The target is a post-transcriptional regulator from Vagococcus.

Target sequence: MREEFNWREKLKLNRKVKQKCKSFHENGYKTVKETDLWGYLLDYRWPRLESLTINEKIKDISVVTFNEFFDYQRIKAQTKAPNLFDWENMEDLL

Starting binder sequence: SMDDIRALIRAGVEEARRRGKYTEAEAQQIRSELLDYVDGQEPSEEASTLAVIRSALAEILAKNN

Computed backbone of the complex, before any changes:
Amino acid sequence: MREEFNWREKLKLNRKVKQKCKSFHENGYKTVKETDLWGYLLDYRWPRLESLTINEKIKDISVVTFNEFFDYQRIKAQTKAPNLFDWENMEDLL
Amino acid sequence: SMDDIRALIRAGVEEARRRGKYTEAEAQQIRSELLDYVDGQEPSEEASTLAVIRSALAEILAKNN
Repeated sequence: MREEFNWREKLKLNRKVKQKCKSFHENGYKTVKETDLWGYLLDYRWPRLESLTINEKIKDISVVTFNEFFDYQRIKAQTKAPNLFDWENMEDLL
Repeated sequence: SMDDIRALIRAGVEEARRRGKYTEAEAQQIRSELLDYVDGQEPSEEASTLAVIRSALAEILAKNN
């Protein structure tokens, strides 16, 4: 379940995510989308860390490397193909 | 336009102040924060900026929700 933020927190985080995405683009990774970066942070990176304050989250965004982000995107893409013969976990084929 | 978003911010924050939800000092601070956010966005990001601002103003006008 994704953490909820108030409007002030959303402004701060969104500004930082946008800056990070622009940094990736400036370093040659032009296909990085903000929505994918948000998904990485909310669904993978931050849930695997101890509870962070808003300021700690802001600092964390700045230290995300492209390799960390790309490794997650690659793994996510590899699991999207359905396993047509896995009748035990049909919902997991997505 | 981005200027239309800035006008929306001024109108929405003034309405929140008029409703008695915020003092003038609080309204000035909120307005400054929202305008600073908009000033940090590129003109090509107008649609996403508008969505963020509308969401923030909805919370500001609701205050309890």

All structures and binding effects here are computed estimates that experiments would have to confirm.

## Mutant 1

The starting binder is the first template, meaning the best design so far. Its E33 (helix 2) and A56 (helix 3) pack against target W7, and E33 also forms a salt bridge with target R8. Should E33->Q + A56->G be considered a downgrade?

Yes, a predicted downgrade. Q33 stays on W7 but offers R8 only a hydrogen bond, while G56 hardly reaches W7. Binder S55 and E59 gain contacts with target K10 and N6, respectively, which apparently cannot offset the lost charge and methyl group.

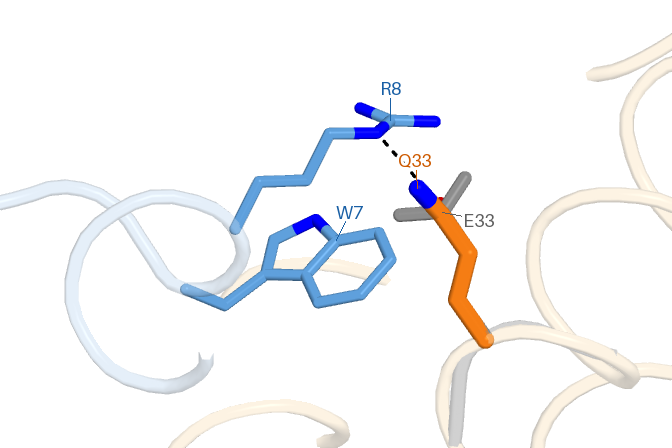
E33->Q beside target W7 and R8, the old binder overlaid on the new pose, with the old side chain gray, the new one orange and target residues blue. Each close-up shows one of several predicted models, with close polar atoms joined by dashes; the text goes by what most predictions agree on, which may be fewer bonds.

## Mutant 2

Binder E33, L34 and E59 all lie against target W7. E33 and E59 pair with target R8 and K10, respectively, and loop residue E42 grazes target K22. What would you expect E33->Q + L34->G + E42->L + E59->Q to do to binding?

Probably weaken it greatly: no reliable bound structure is predicted. Removing salt bridges and a hydrophobic side chain together may undermine the site around W7.

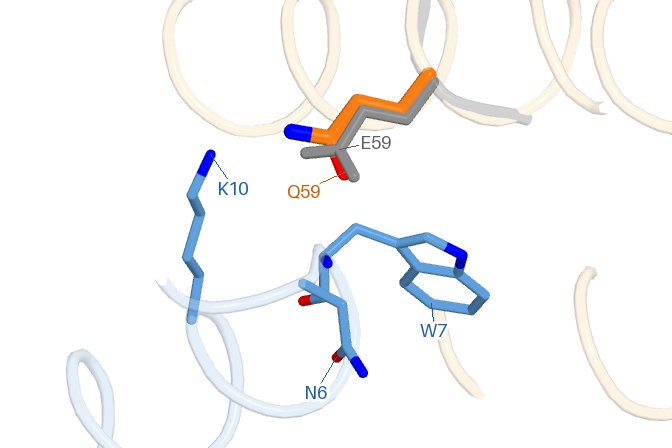
E59->Q near target N6, W7 and K10, overlaid on the template's pose.

## Mutant 3

Binder E33 contacts target W7 and R8, and loop residue Q41 rests on target K18. Following E33->R + Q41->M, how does binding compare with the template?

It is predicted to be comparable, and the template stays. R33 still packs on W7, though near the like charges of target R8 and K12, and M41 keeps the K18 contact. The R8 salt bridge thus seems dispensable here, perhaps because arginine's long chain preserves packing or M41 compensates.

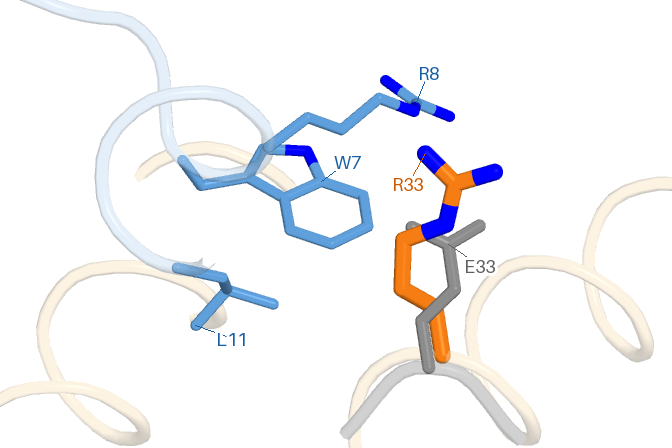
E33->R beside target W7, R8 and L11.

## Mutant 4

Binder E33 pairs with target R8, and loop residue E45 with target K18. Y37 (helix 2) packs on target L11 and hydrogen-bonds to N14, both of which V52 (helix 3) just brushes. Is E33->D + Y37->I + E45->W + V52->R a step down?

Yes, a steep one in the prediction, with no dependable pose. Y37's hydroxyl and E45's charge disappear while an arginine faces a positive surface, and any of these could contribute.

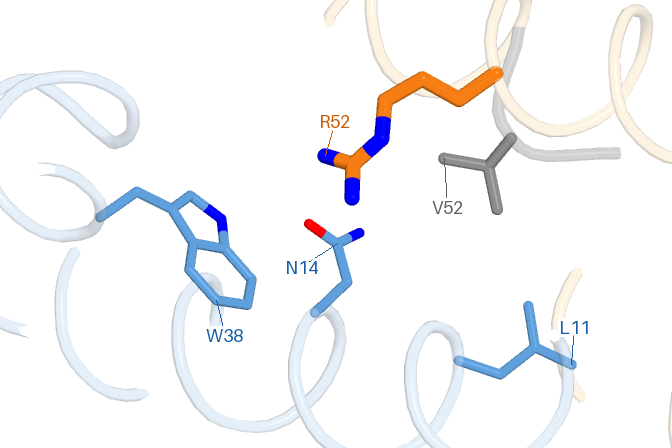
V52->R near target L11, N14 and W38, overlaid on the template's pose.

## Mutant 5

Binder Q41 rests on target K18, and S55 (helix 3) skims target K10. E59 pairs with K10 and hydrogen-bonds to the backbone of target W7, whose side chain both E59 and I60 touch. What might Q41->R + S55->Q + E59->W + I60->M do to binding strength?

It is expected to fall sharply, and the complex cannot be modelled with confidence. Tryptophan cannot reproduce E59's polar contacts, and R41 may repel K18.

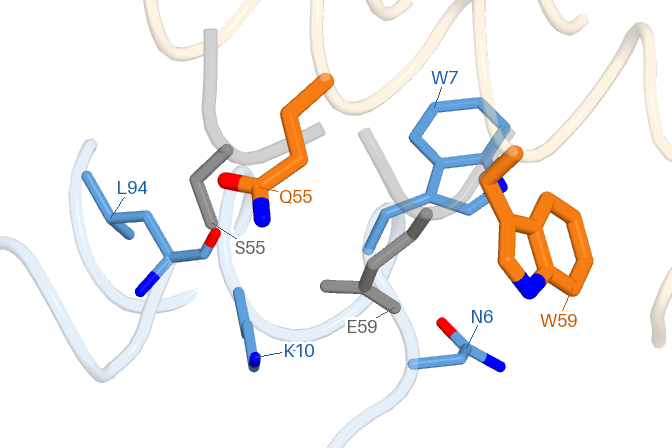
E59->W and S55->Q near target N6, W7, K10 and L94.

## Mutant 6

Binder L34 packs against target W7, while S48 (helix 3) makes no lasting contact. How does L34->M + S48->E compare with the template?

It is predicted to bind better and becomes the template. M34 stays on W7, and E48 adds a salt bridge to target K18 despite lying near the acidic target E34. The new charge pair is a plausible reason, though flexible methionine may also fit the ring better.

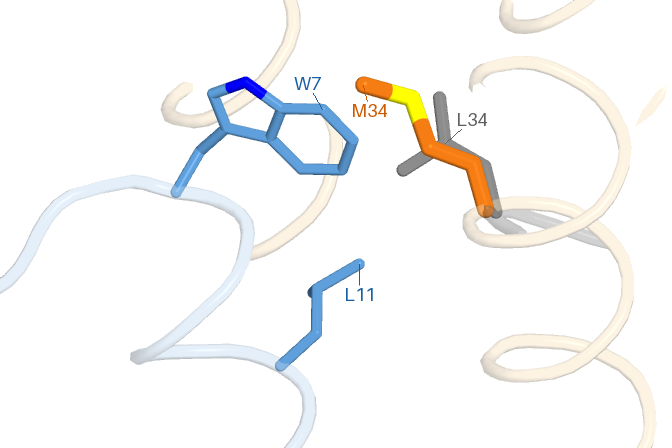
L34->M beside target W7 and L11.

## Mutant 7

Binder E33, A56 and E59 surround target W7, with the glutamates paired to target R8 and K10. Y37 lies on target L11 and N14. Would E33->R + Y37->Q + A56->W + E59->Q count as a downgrade?

Yes, a severe predicted downgrade, without a trustworthy pose. E33->R was tolerated in mutant 3, so suspicion leans toward the lost Y37 ring, the neutralized E59 or crowding by W56.

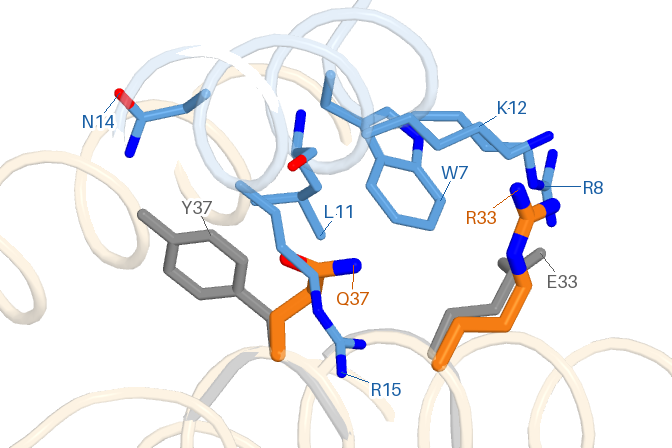
Y37->Q and E33->R near target W7, R8, L11, K12, N14 and R15, overlaid on the template's pose.

## Mutant 8

Binder E33 and A56 both touch target W7, and E33 pairs with target R8. What effect on binding would you expect from E33->L + A56->T?

Probably a large loss, as the prediction finds no convincing complex. Leucine offers R8 no polar partner, and threonine, which branches close to the backbone, may not fit alanine's space.

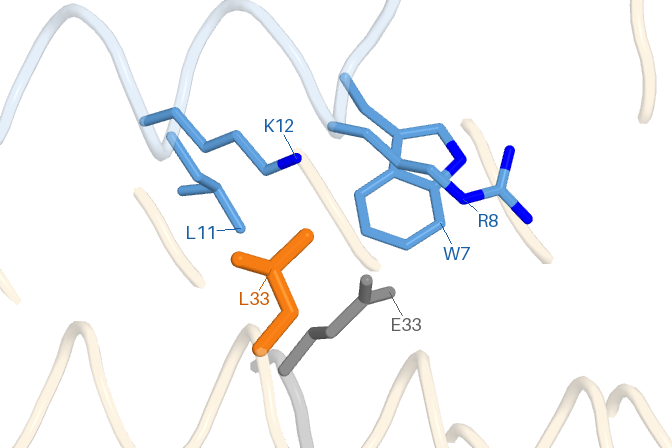
E33->L near target W7, R8, L11 and K12.

## Mutant 9

In this template, binder E33, E42 and E45 form salt bridges with target R8, K22 and K18, respectively, and A56 sits against W7. After E33->A + E42->L + E45->R + A56->P, how does the binder compare?

Its predicted binding is much worse, with no settled pose. Those salt bridges become impossible, R45 may repel K18, and proline probably distorts helix 3.

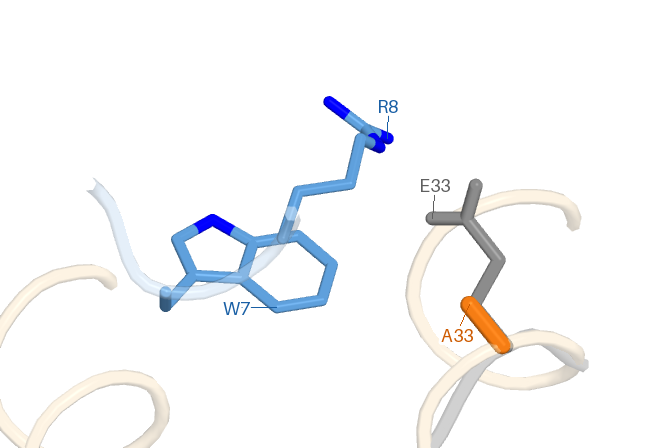
E33->A near target W7 and R8, overlaid on the template's pose.

## Mutant 10

Binder E48 pairs with target K18 near target E34, and A56 packs on target W7. Should E48->M + A56->K be considered a downgrade?

Yes, a major one by prediction, and its placement is uncertain. The starting binder docked without a charge at 48, so the likelier cause is a long, charged lysine forced against W7.

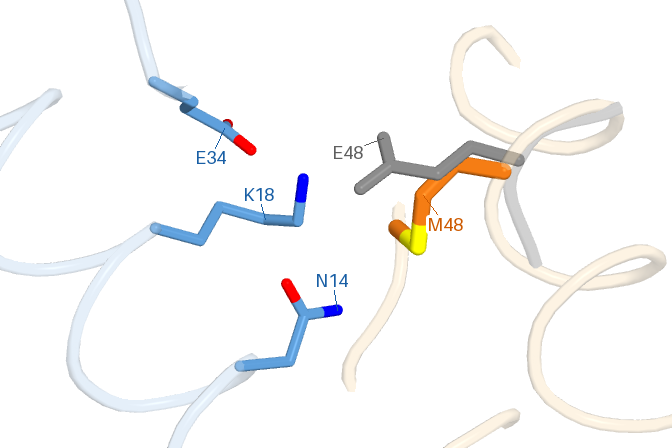
E48->M near target N14, K18 and E34, overlaid on the template's pose.

## Mutant 11

Binder E33 contacts target W7 and R8, while Y37 packs on target L11 and N14 and hydrogen-bonds to the latter. What is E33->Q + Y37->R likely to do to binding?

Probably weaken it drastically, with no credible complex predicted. Other E33->Q mutants can still dock, which points to R37: it replaces an aromatic ring with a positive charge on an already basic target helix.

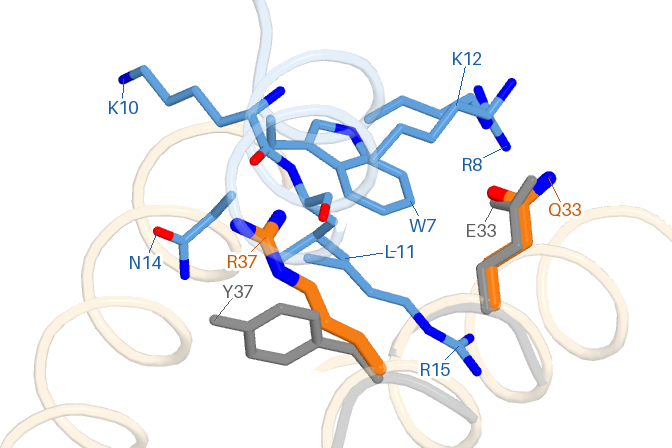
Y37->R and E33->Q near target W7, R8, K10, L11, K12, N14 and R15, overlaid on the template's pose.

## Mutant 12

Binder I30 (helix 2) and A56 flank target W7, Y37 hydrogen-bonds to target N14, and E42 pairs with target K22. Following I30->L + Y37->F + E42->Q + A56->R, how does binding compare?

It is computed to be far worse, and no pose is reliable. F37 lacks the hydroxyl for N14 and Q42 the charge for K22, but a bulky arginine at 56 could be enough by itself.

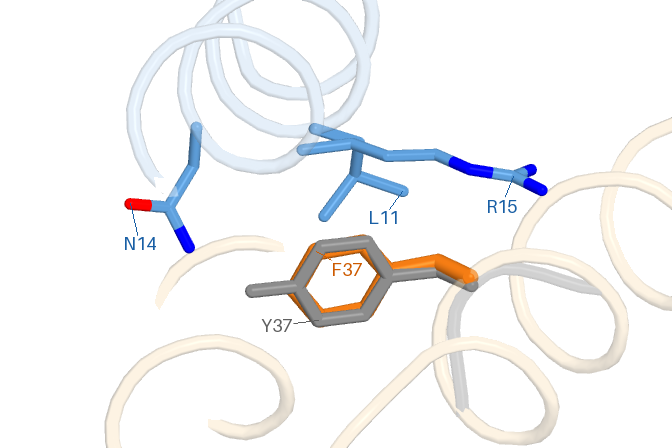
Y37->F near target L11, N14 and R15, overlaid on the template's pose.

## Mutant 13

Binder E45 packs and pairs with target K18, close to target E34, and V52 lightly touches target L11 and N14. Is E45->Q + V52->T a downgrade?

Yes, it is predicted to be. Q45 keeps the packing but loses the salt bridge, and T52 remains at the edge of contact. The charge at 45 probably earns its place despite target E34, although a more polar residue near L11 may also cost something.

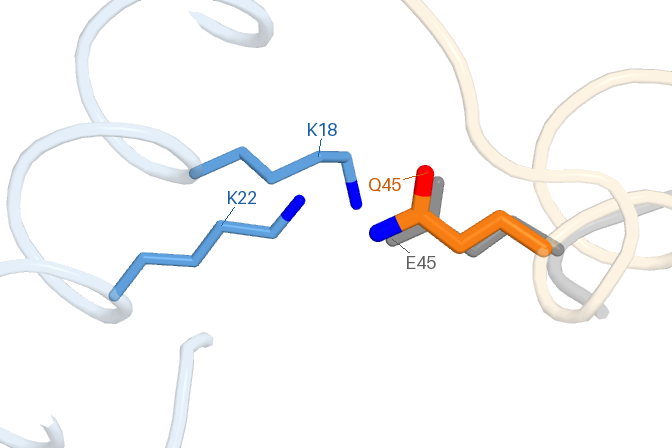
E45->Q beside target K18 and K22.

## Mutant 14

Binder E33 lies against target W7 and R8, and A56 against W7. What would you expect of binding after E33->R + A56->V?

Probably a steep drop, since the mutant has no well-defined predicted pose. Mutant 3 accepted R33, albeit alongside M41 on an earlier template, so even valine may be too large at 56.

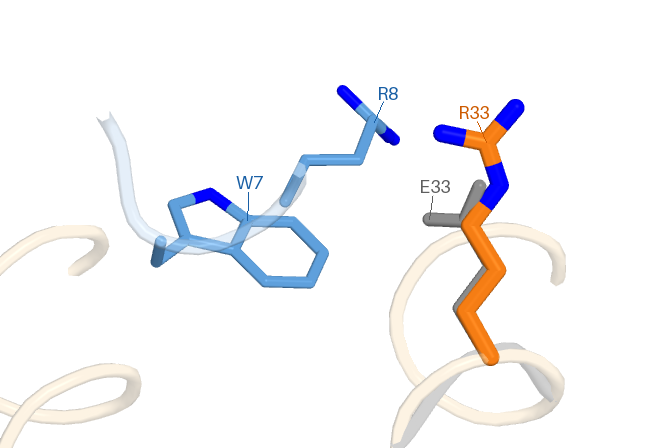
E33->R near target W7 and R8, overlaid on the template's pose.

## Mutant 15

Binder V52 only just reaches target L11 and N14, and the terminal N65 has no steady contact. How does V52->L + N65->Q measure up to the template?

It binds better in the prediction and is carried forward. L52 packs properly on L11 and N14, while Q65 stays out of the interface. Leucine's extra reach probably fills a gap that valine left.

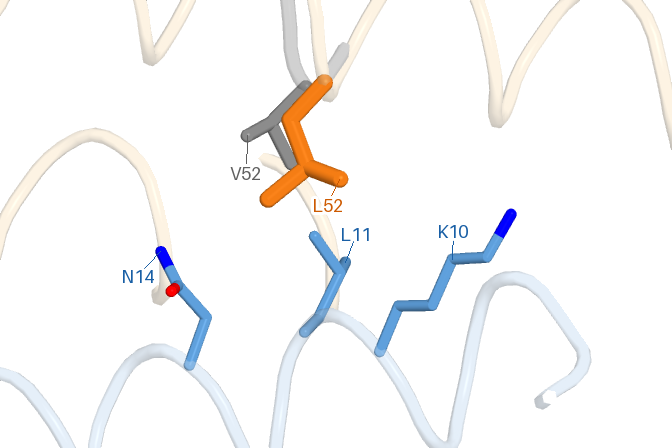
V52->L beside target K10, L11 and N14.

## Mutant 16

Binder E33 packs on target W7 and pairs with R8, and L52 covers target L11 and N14. Should E33->Q + L52->I be counted as a downgrade?

Yes, a large predicted downgrade. Q33 retains only W7, I52 pulls back from L11 and N14, and binder Y37 loses its packing on target R15. Isoleucine branches early, like valine, so shape seems to matter at 52, though the lost R8 contact may share the blame.

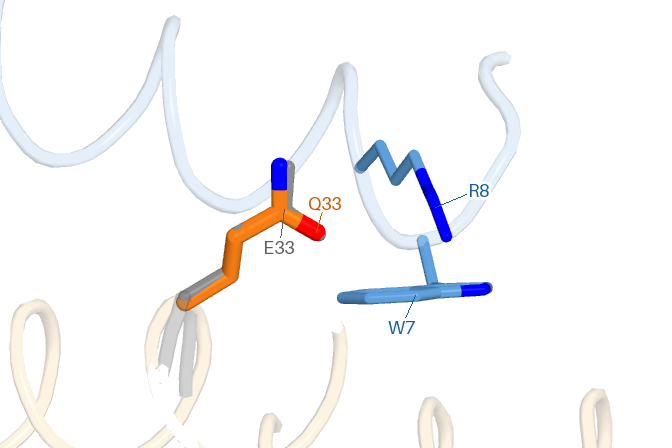
E33->Q beside target W7 and R8.

## Mutant 17

Binder E45 and E48 both pair with target K18 near target E34, and E48 hydrogen-bonds to target N14. S55 skims target K10, and R19 (helix 1) is outside the interface. What would R19->K + E45->D + E48->Q + S55->E do to binding?

Probably strengthen it, and this predicted gain makes it the template. D45 keeps the K18 salt bridge, and Q48 hydrogen-bonds to target N14, K18 and E34. E55 takes over the K10 salt bridge from E59, while K19 makes no steady contact. An amide can both donate and accept hydrogen bonds, so it plausibly suits the mixed charges around 48, though no change is tested alone.

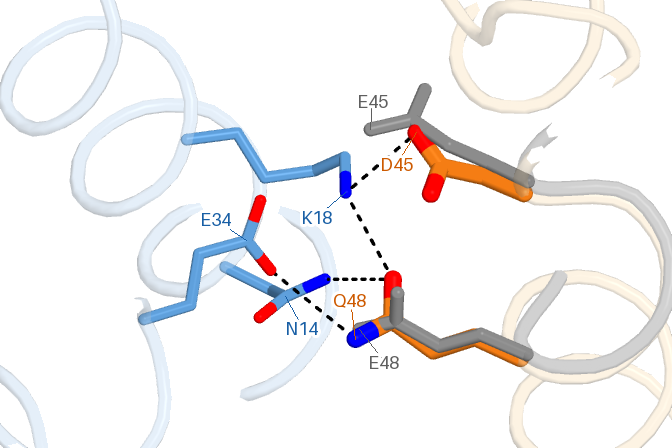
E48->Q and E45->D beside target N14, K18 and E34.

## Mutant 18

Binder M34 packs on target W7, and Q48 hydrogen-bonds to target N14, K18 and E34. G12 (helix 1) and R54 (helix 3) have no steady contacts. Following G12->S + M34->L + Q48->S + R54->A, how does the binder compare?

It is predicted to bind worse. L34 still touches W7, and S12 and A54 remain outside the interface, but S48 only grazes K18. Binder D45 stops packing on K18, although E59 regains its salt bridge with target K10. Serine is probably too short to maintain glutamine's network.

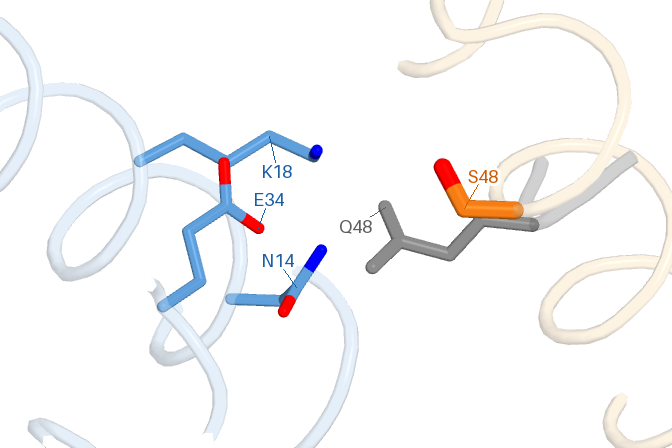
Q48->S beside target N14, K18 and E34.

## What the target wants

The best design is mutant 17, predicted to bind far better than the start, with a confidently modelled interface. It carries R19->K + L34->M + E45->D + S48->Q + V52->L + S55->E + N65->Q.

Final sequence: SMDDIRALIRAGVEEARRKGKYTEAEAQQIRSEMLDYVDGQEPSDEAQTLALIREALAEILAKNQ

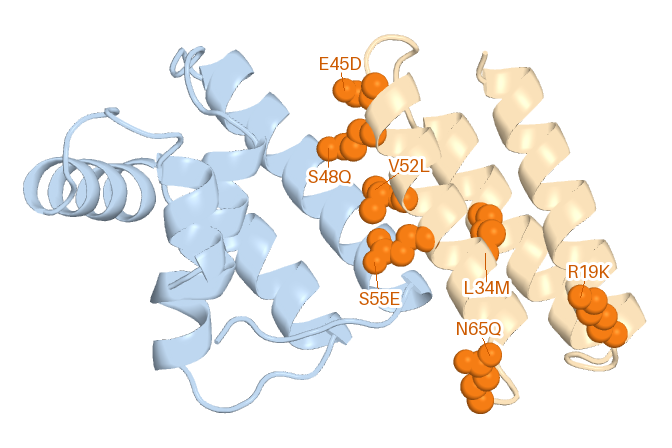
The final complex, with the target pale blue, the binder pale orange and side chains that differ from the start as orange spheres.

The predictions favor enclosing target W7 with binder I30, M34, A56 and I60, helped by E33 and by E59, which hydrogen-bonds to its backbone. Alanine looks best at 56: every mutant with a larger residue there fares far worse, and the one with glycine also declines, though all carry other changes. Beside target L11 and N14, the preferred residues are tyrosine at 37, for packing and a hydrogen bond, and leucine at 52, for reach.

The target's basic residues are predicted to suit acids at binder 33, 45 and 55, facing R8, K18 and K10, with some latitude at 33. At 48, where target K18 and E34 meet, a neutral glutamine is favored. The predictions argue against bulk at 56, early-branching side chains at 52, replacing Y37 and stripping acids from 45 or 59.